# Design review: a nanobody against a Bradyrhizobium DUF1488 protein

The nanobody covers a surface of helices and loops on a DUF1488 domain-containing protein from Bradyrhizobium. On one side, a tryptophan sits among leucines and aspartates. On the other, a helix bearing acidic and aliphatic side chains lies beside the target's C-terminal segment.

Target sequence: MPKSRSSRAQQRFAADKPDDSQHCPAGLDWDDLMPLTRDRIIGHDLERLAFRFTMLNEGEAVHCQISDAAMDELAGMQGTESSARQAQFLSLRETIERIASEIYDEAPRVQGYVVRIFMRHLGR

Starting nanobody: QLQLVESGGGLVQAGGSLRLSCTASGSSNRMGWFRQGPGKEREFVAVITWRRGNTYYVDSVKGRFTISRDNAKNTLYLQMNSLKSEDTAVYYCAARNIGDLLTDYWGKGTRVTVSS

The two are predicted to dock like this:
């Protein structure tokens, strides 16, 4: 039944998923190693040219941002206006949060560390 | 481009042990093992994170398999003890690099066959 093994990987590894009942036990899979969990949206910041949000590390807020260039790259777009940035972020939120959590995992352990997502984190 | 080369697979009797290795051509921020048994979908087995060294395992291998990493050699290991016939699979090494968090890299796999 190889009805699309590769797109099925999407359900098993690709997660998009399809079969919630095939979720790894207790949520353990490649992407379940995310030390951060979702928190608040702050919004687009014209001075930083980035979209700001927060995540939680065991209940403590971690400030995060994704640069305009990196967010456009994820969306396959260019020159997205500030007024469209929240909708753009929401459409990419799961991916952006995974990236933020992986950067945090590599970060030095300093109080007040800000996770910053740039083009260089996207193979660009 | 990150390259991954697995080794250590083979034929082993149930209850036996094997140690798989995966050598990476460069550094990465996390590495793990997946497997695909006959007629089954590829499934997660174990992963280790780089900086924190956290390890996670699928329930079916907990207590029997141990993932570890030698940073100086860019090499990932999977020690498999108390092997069962249901562990028969092609085992794949996988990695993710902080310079490309959108791409998972995969080895070609190494076959493990557990006979009764």
């Amino acid at each position: 039944m190889p009805k699309s093994r590769s797109s099925r990987a999407q359900q098993r590894f690709a997660a998009d998923k399809p079969d919630d009942s095939q979720h790894c036990p207790a949520g353990l899979d490649w992407d379940d190693l995310m030390p951060l969990t979702r928190d608040r949206i702050i919004g687009h910041d014209l001075e930083r040219l980035a979209f700001r949000f927060t995540m939680l590390n065991e209940g403590e807020a971690v400030h995060c941002q994704i640069s305009d260039a990196a967010m456009d790259e994820l969306a396959g777009m260019q020159g997205t206006e500030s007024s469209a940035r929240q909708a753009q972020f929401l459409s990419l939120r799961e991916t952006i949060e995974r990236i933020a959590s992986e950067i945090y995992d590599e970060a030095p352990r300093v109080q007040g560390y800000v996770v910053r997502i740039f083009m260089r984190h996207l193979g660009r | 481009q990150l390259q991954l080369v697995e080794s250590g697979g083979g034929l082993v009797q149930a209850g036996g042990s094997l140690r798989l290795s995966c050598t990476a051509s460069g550094s990465s921020n996390r590495m793990g093992w997946f497997r695909q048994g006959p007629g089954k979908e590829r499934e997660f087995v174990a992963v280790i994170t780089w900086r924190r060294g956290n390890t996670y395992y699928v329930d079916s291998v907990k207590g029997r398999f141990t993932i570890s990493r030698d940073n100086a050699k860019n090499t990932l290991y999977l020690q498999m003890n108390s092997l069962k016939s249901e562990d028969t699979a092609v085992y794949y090494c996988a990695a993710r690099n902080i310079g490309d968090l959108l791409t998972d890299y995969w080895g070609k796999g190494t076959r493990v066959t557990v006979s009764s």

Numbering is sequential along each chain and follows no antibody scheme. All structures and outcomes are computed, so statements about binding describe the quality of a modelled interface, untested by experiment. Each round is compared with the baseline, the best design up to that point.

## Round 1: R to I at position 30

Changing R to I at position 30, in CDR1, is predicted to weaken binding greatly. The arginine forms salt bridges with target E102 and D105, lies against target W30 and L33, and hydrogen-bonds to the W30 backbone. Isoleucine can supply none of the polar contacts, which may be why the variant cannot be placed reliably.

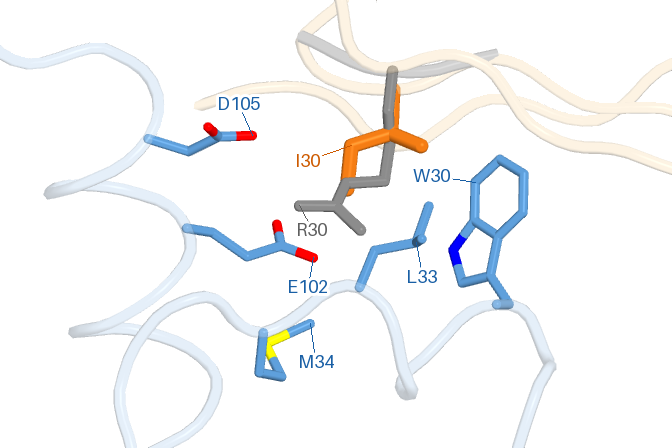
R (gray) to I (orange) at position 30, overlaid on the baseline pose, with target residues including W30, E102 and D105 in blue. Here and below, any dashes link polar atoms that lie close in one sampled model; the text goes by what most predictions agree on, which may be fewer bonds.

## Round 2: R to T at position 96

With R to T at position 96, in CDR3, the nanobody is predicted to bind far worse. The arginine rests on target W30 and pairs with target D31 and E102. Threonine, short and neutral, probably cannot link those acids, and no dependable pose emerges.

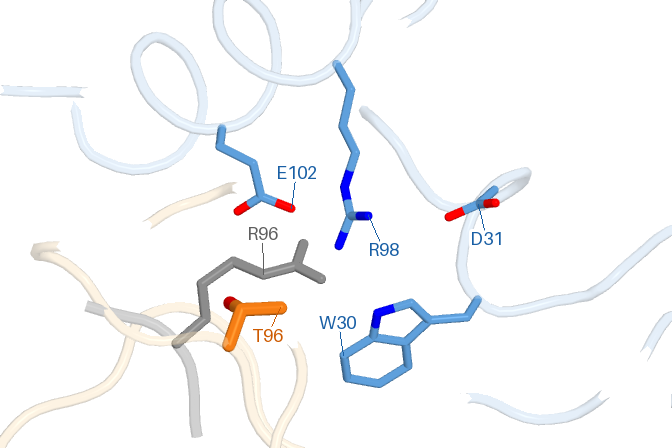
R to T at position 96, with target W30, D31, R98 and E102.

## Round 3: N to K at position 29

Predicted binding is reduced by N to K at position 29, in CDR1. The asparagine hydrogen-bonds to target E102 and touches E106. Lysine's placement is uncertain, but positive charge near these acids seems a poor substitute for the compact amide.

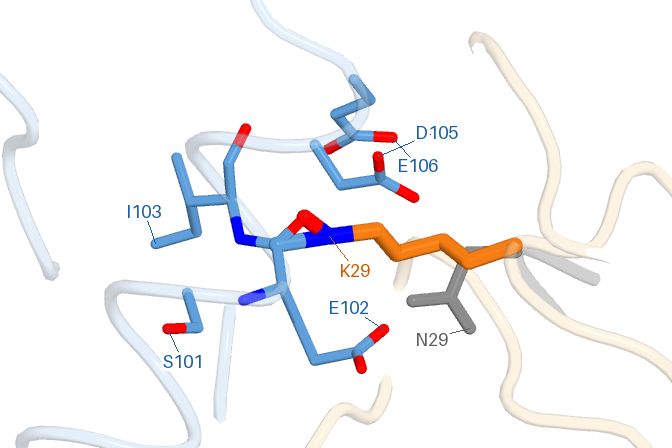
N to K at position 29, with target E102, D105 and E106.

## Round 4: R to N at position 52 and D to T at position 104

Together, R to N at position 52 and D to T at position 104 come out ahead in the prediction, and both enter the baseline. In CDR2, the arginine lies against target D105 and the like-charged R109, whereas asparagine hydrogen-bonds to the D105 backbone. At the end of CDR3, threonine keeps the aspartate's contact with target W30 without its hydrogen bond. The pose also shifts, and this round alone cannot credit either mutation.

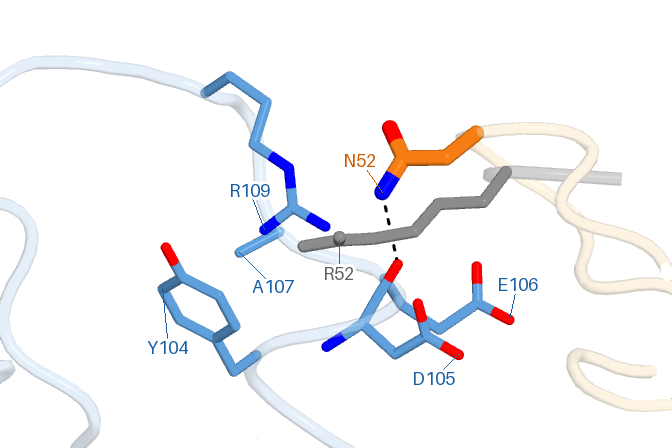
R to N at position 52, with target D105, A107 and R109.

## Round 5: R to N at position 96 and L to Q at position 102

Combining R to N at position 96 with L to Q at position 102 sharply reduces predicted binding. The first removes the charge that pairs with target D31 and E102. The second puts an amide where leucine meets the hydrophobic target residues L74 and L122. Either could be responsible, and the modelled complex is too uncertain to interpret.

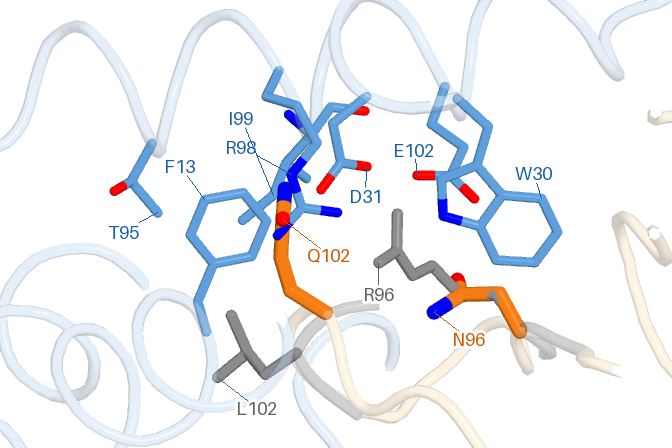
R to N at position 96 and L to Q at position 102, overlaid on the baseline pose, with target W30, D31, I99 and E102.

## Round 6: D to T at position 100

The variant with D to T at position 100 falls far behind in the prediction. The aspartate, in CDR3, touches target L122 and G123, while the threonine variant has no trustworthy pose. Those modest contacts do not explain so large a loss.

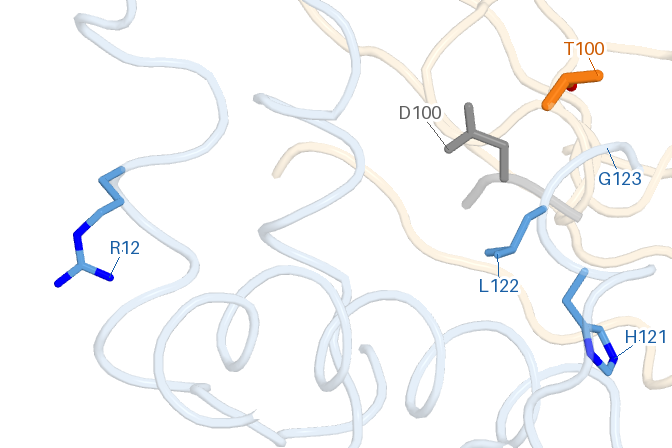
D to T at position 100, with target R12, L122 and G123.

## Round 7: Y to F at position 56

Predicted binding is essentially unchanged by Y to F at position 56, and the baseline keeps tyrosine. Both rings, just past CDR2, rest on target L33, suggesting that the hydroxyl adds little.

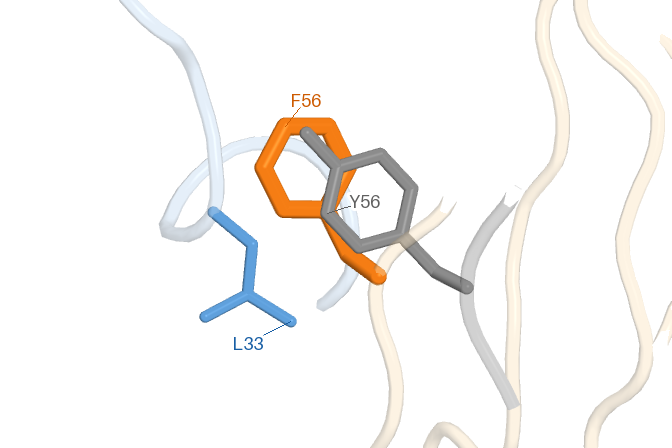
Y to F at position 56, with target L33.

## Round 8: R to M at position 96

Mutating R to M at position 96 is predicted to weaken binding severely. Methionine offers a long chain that might cover target W30, but no charge for target D31 and E102, and the model finds no convincing arrangement. Taken with the threonine result, this suggests that the position needs arginine's charged tip.

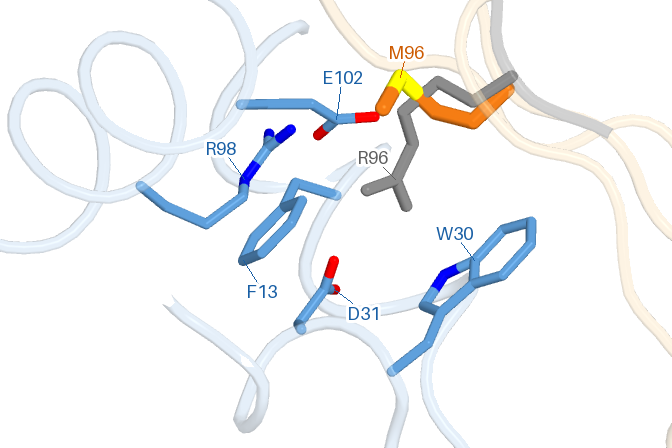
R to M at position 96, overlaid on the baseline pose, with target W30, D31 and E102.

## Round 9: N to S at position 52

With N to S at position 52, the design is predicted to bind worse. Serine only grazes target D105, losing the asparagine's hydrogen bond to that backbone, perhaps for lack of reach. The nanobody also moves, and its R30 loses the salt bridge to target E102.

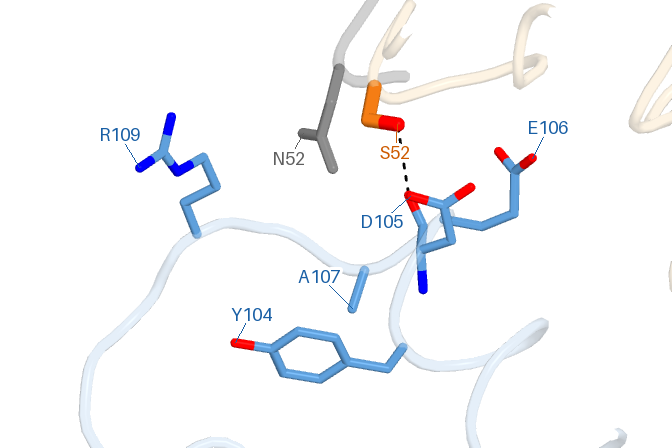
N to S at position 52, with target Y104, D105 and R109.

## Round 10: R to S at position 51

Changing R to S at position 51, in CDR2, comes out about level in the prediction, so arginine stays. In a shifted pose, serine gives up contact with target A107 and P108, keeps the backbone hydrogen bonding with target E106, and adds a bond to that glutamate's side chain. The long arginine side chain appears dispensable.

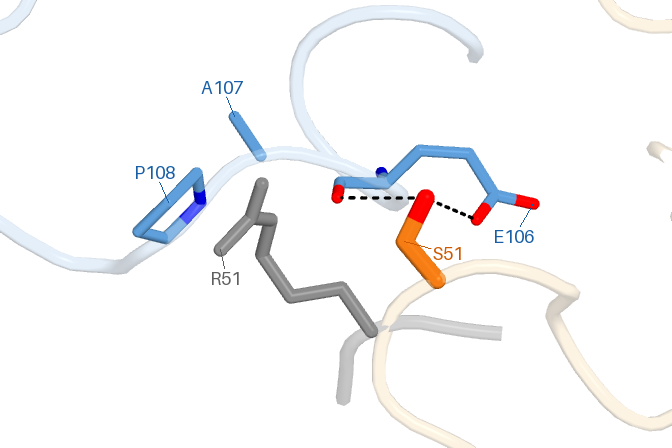
R to S at position 51, with target E106, A107 and P108.

## Round 11: N to R at position 52

Predicted binding is improved by N to R at position 52, which is carried forward. Asparagine bonds only to the backbone of target D105, whereas arginine reaches the backbones of target Y104, D105 and A107. Exposed carbonyls at a helix end suit a positive hydrogen-bond donor, which plausibly outweighs repulsion from target R109.

The baseline now differs from the start only by T104, pointing to that threonine as the source of the gain in round 4.

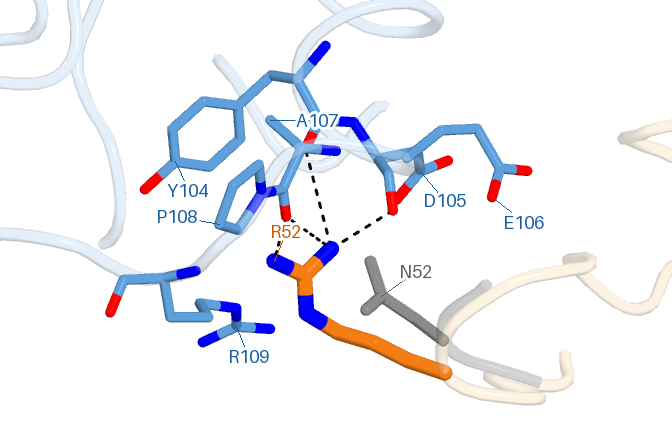
N to R at position 52, with target Y104, D105, A107 and R109.

## Round 12: R to G at position 51 and L to M at position 101

Pairing R to G at position 51 with L to M at position 101 gives a design predicted to bind much worse. Glycine retains only its main-chain bond to target E106, and binder W50 loses its own bond to that residue. In CDR3, methionine still lies against target I99, E102 and I103 and adds packing with H121, but lacks the leucine's backbone bond to target R98. A looser CDR2 or a poorer CDR3 fit could each contribute.

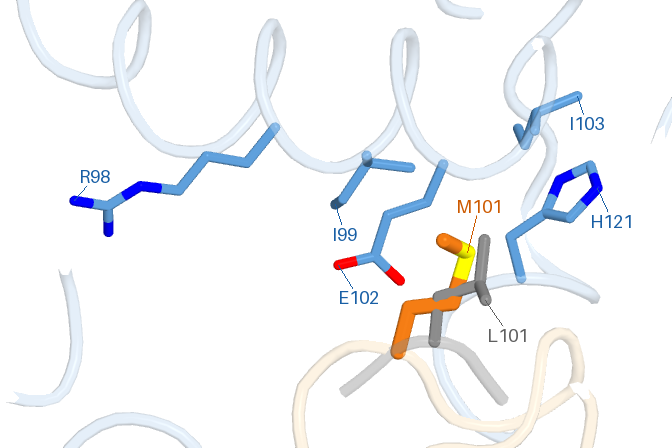
L to M at position 101, with target R98, I99, I103 and H121.

## Round 13: R to Y at position 30

The mutation R to Y at position 30 greatly reduces predicted binding. The ring contacts target W30, E102 and D105, but the salt bridge to D105 and the bond to the W30 backbone disappear. Binder W50 and R51 also lose their main-chain bonds to target E106. As with isoleucine, bulk apparently cannot replace arginine's polar contacts.

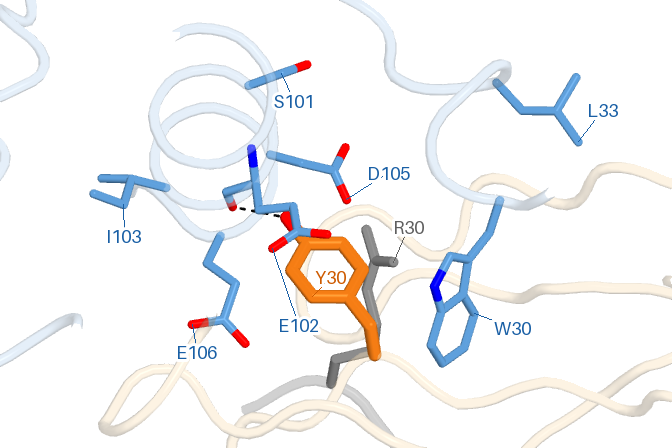
R to Y at position 30, with target W30, E102, D105 and E106.

## Round 14: I to Y at position 98

Substituting I to Y at position 98, in CDR3, comes out behind in the prediction. Isoleucine touches target I103, E106 and H121, and tyrosine keeps only E106. The pose changes, and binder R30 loses its bond to the target W30 backbone. The ring may be too large for this spot.

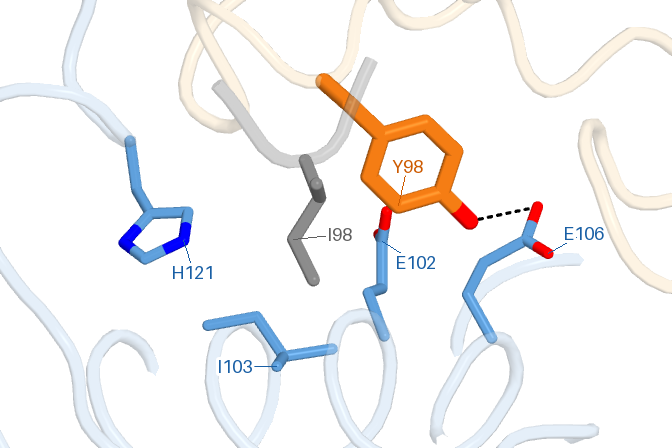
I to Y at position 98, with target I103, E106 and H121.

## Round 15: I to Q at position 98 and L to I at position 101

Jointly, I to Q at position 98 and L to I at position 101 are predicted to weaken binding substantially. Glutamine makes no lasting contact with the target. Isoleucine at 101 preserves the hydrophobic packing but drops the backbone bond to target R98, while binder G99 loses its bond to target G123. CDR3 seems less well seated, though the two mutations' effects cannot be separated.

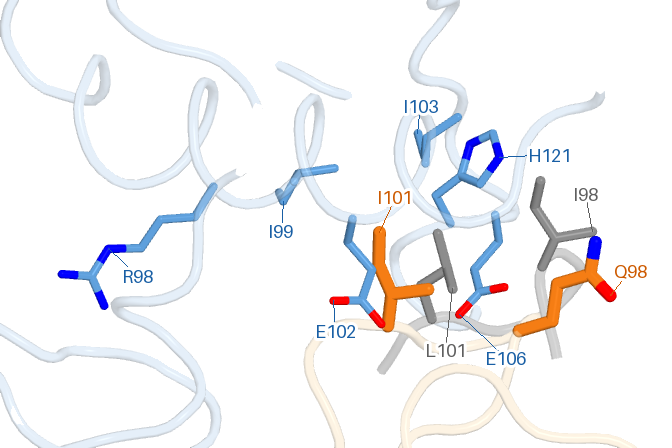
I to Q at position 98 and L to I at position 101, with target R98, I99, I103 and H121.

## Round 16: D to H at position 100

A nanobody with D to H at position 100 is predicted to bind worse. Histidine keeps the contact with target G123 and adds R124, but the pose moves and binder W50 and R51 lose their main-chain bonds to target E106. Since threonine also falls behind, aspartate may support the loop's shape or suit the nearby target arginines.

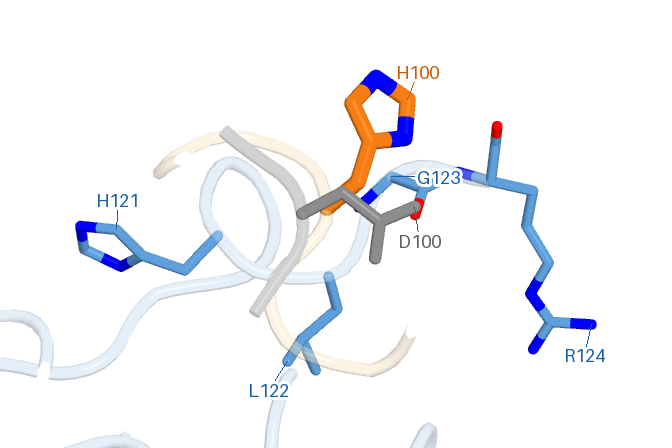
D to H at position 100, with target L122, G123 and R124.

## Round 17: A to F at position 95

Predicted binding drops steeply with A to F at position 95, at the base of CDR3. Either residue scarcely reaches target W30, so direct contacts do not explain the result. A large ring might disturb the nanobody's own loop packing.

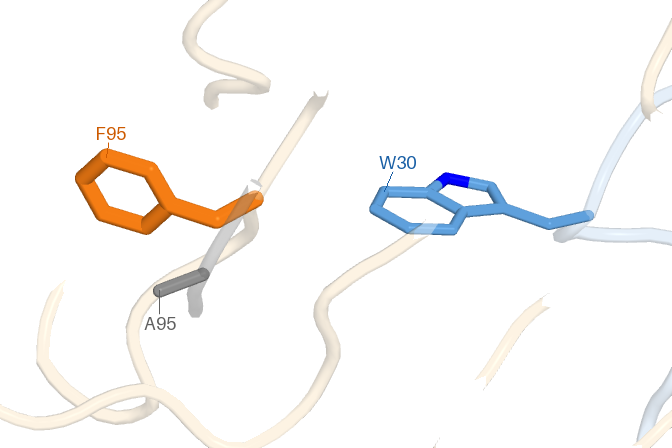
A to F at position 95, with target W30.

## Round 18: I to L at position 98

Changing I to L at position 98 is predicted to strengthen binding, and leucine joins the baseline. It keeps the contacts with target I103 and E106 and gives up H121. The contacts offer no clear reason for the gain, although moving the branch away from the backbone may ease the fit.

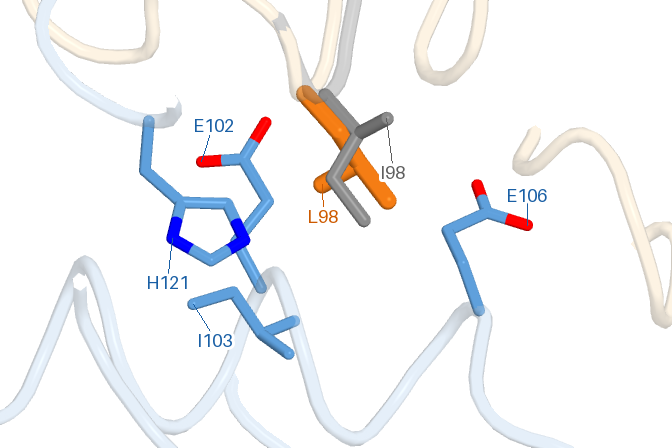
I to L at position 98, with target I103, E106 and H121.

## Round 19: T to D at position 104

The mutation T to D at position 104 comes out far behind in the prediction, so threonine stays. Both residues touch target W30, but with aspartate the nanobody shifts and its F44 loses contact with target D29. A negative charge may be unwelcome beside this acidic surface, consistent with rounds 4 and 11.

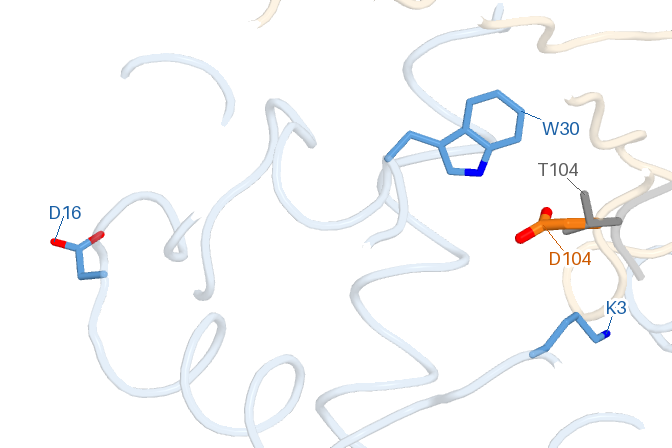
T to D at position 104, with target K3, D16 and W30.

## The resulting design

The best design is that of round 18, which is predicted to bind far better than the start and has a confidently modelled interface. It carries I to L at position 98 and D to T at position 104, with position 52 back at its original arginine.

Final nanobody: QLQLVESGGGLVQAGGSLRLSCTASGSSNRMGWFRQGPGKEREFVAVITWRRGNTYYVDSVKGRFTISRDNAKNTLYLQMNSLKSEDTAVYYCAARNLGDLLTTYWGKGTRVTVSS

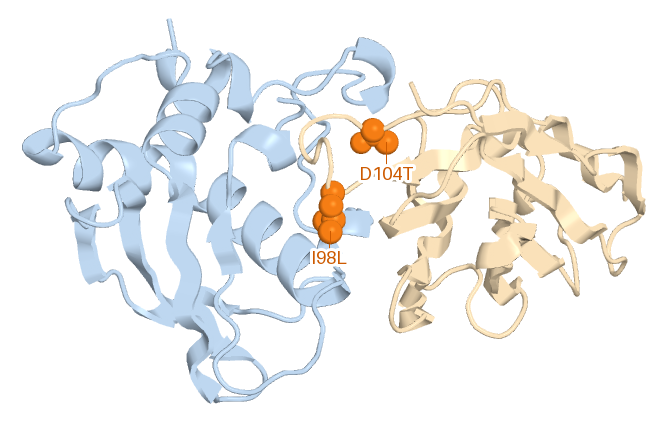
The whole final complex, with the target pale blue, the binder pale orange, and the changed binder side chains L98 and T104 as orange spheres.

## What this target wants from a binder

The predictions favor arginines at binder positions 30 and 96, where they lie against target W30 and pair with the surrounding acids. They also favor arginine at 52, which reaches the backbone at the end of the target's acidic helix.

Around these charges, the modelled interface is largely hydrophobic. Binder F34, F44, V47 and A94 surround target W30, joined by position 104, where neutral threonine is preferred. Leucine is the best residue tried at 98, beside target I103. The leucines at 101 and 102 are worth keeping, although they are only varied alongside other mutations. Binder CDR2 should retain its main-chain bonds to target E106, while serine at 51 and phenylalanine at 56 are tolerated.

The predictions argue against neutral replacements at binder positions 30 and 96, aromatic bulk at 95 and 98, lysine at 29, serine at 52 and aspartate at 104. At position 100, they favor keeping aspartate over either threonine or histidine.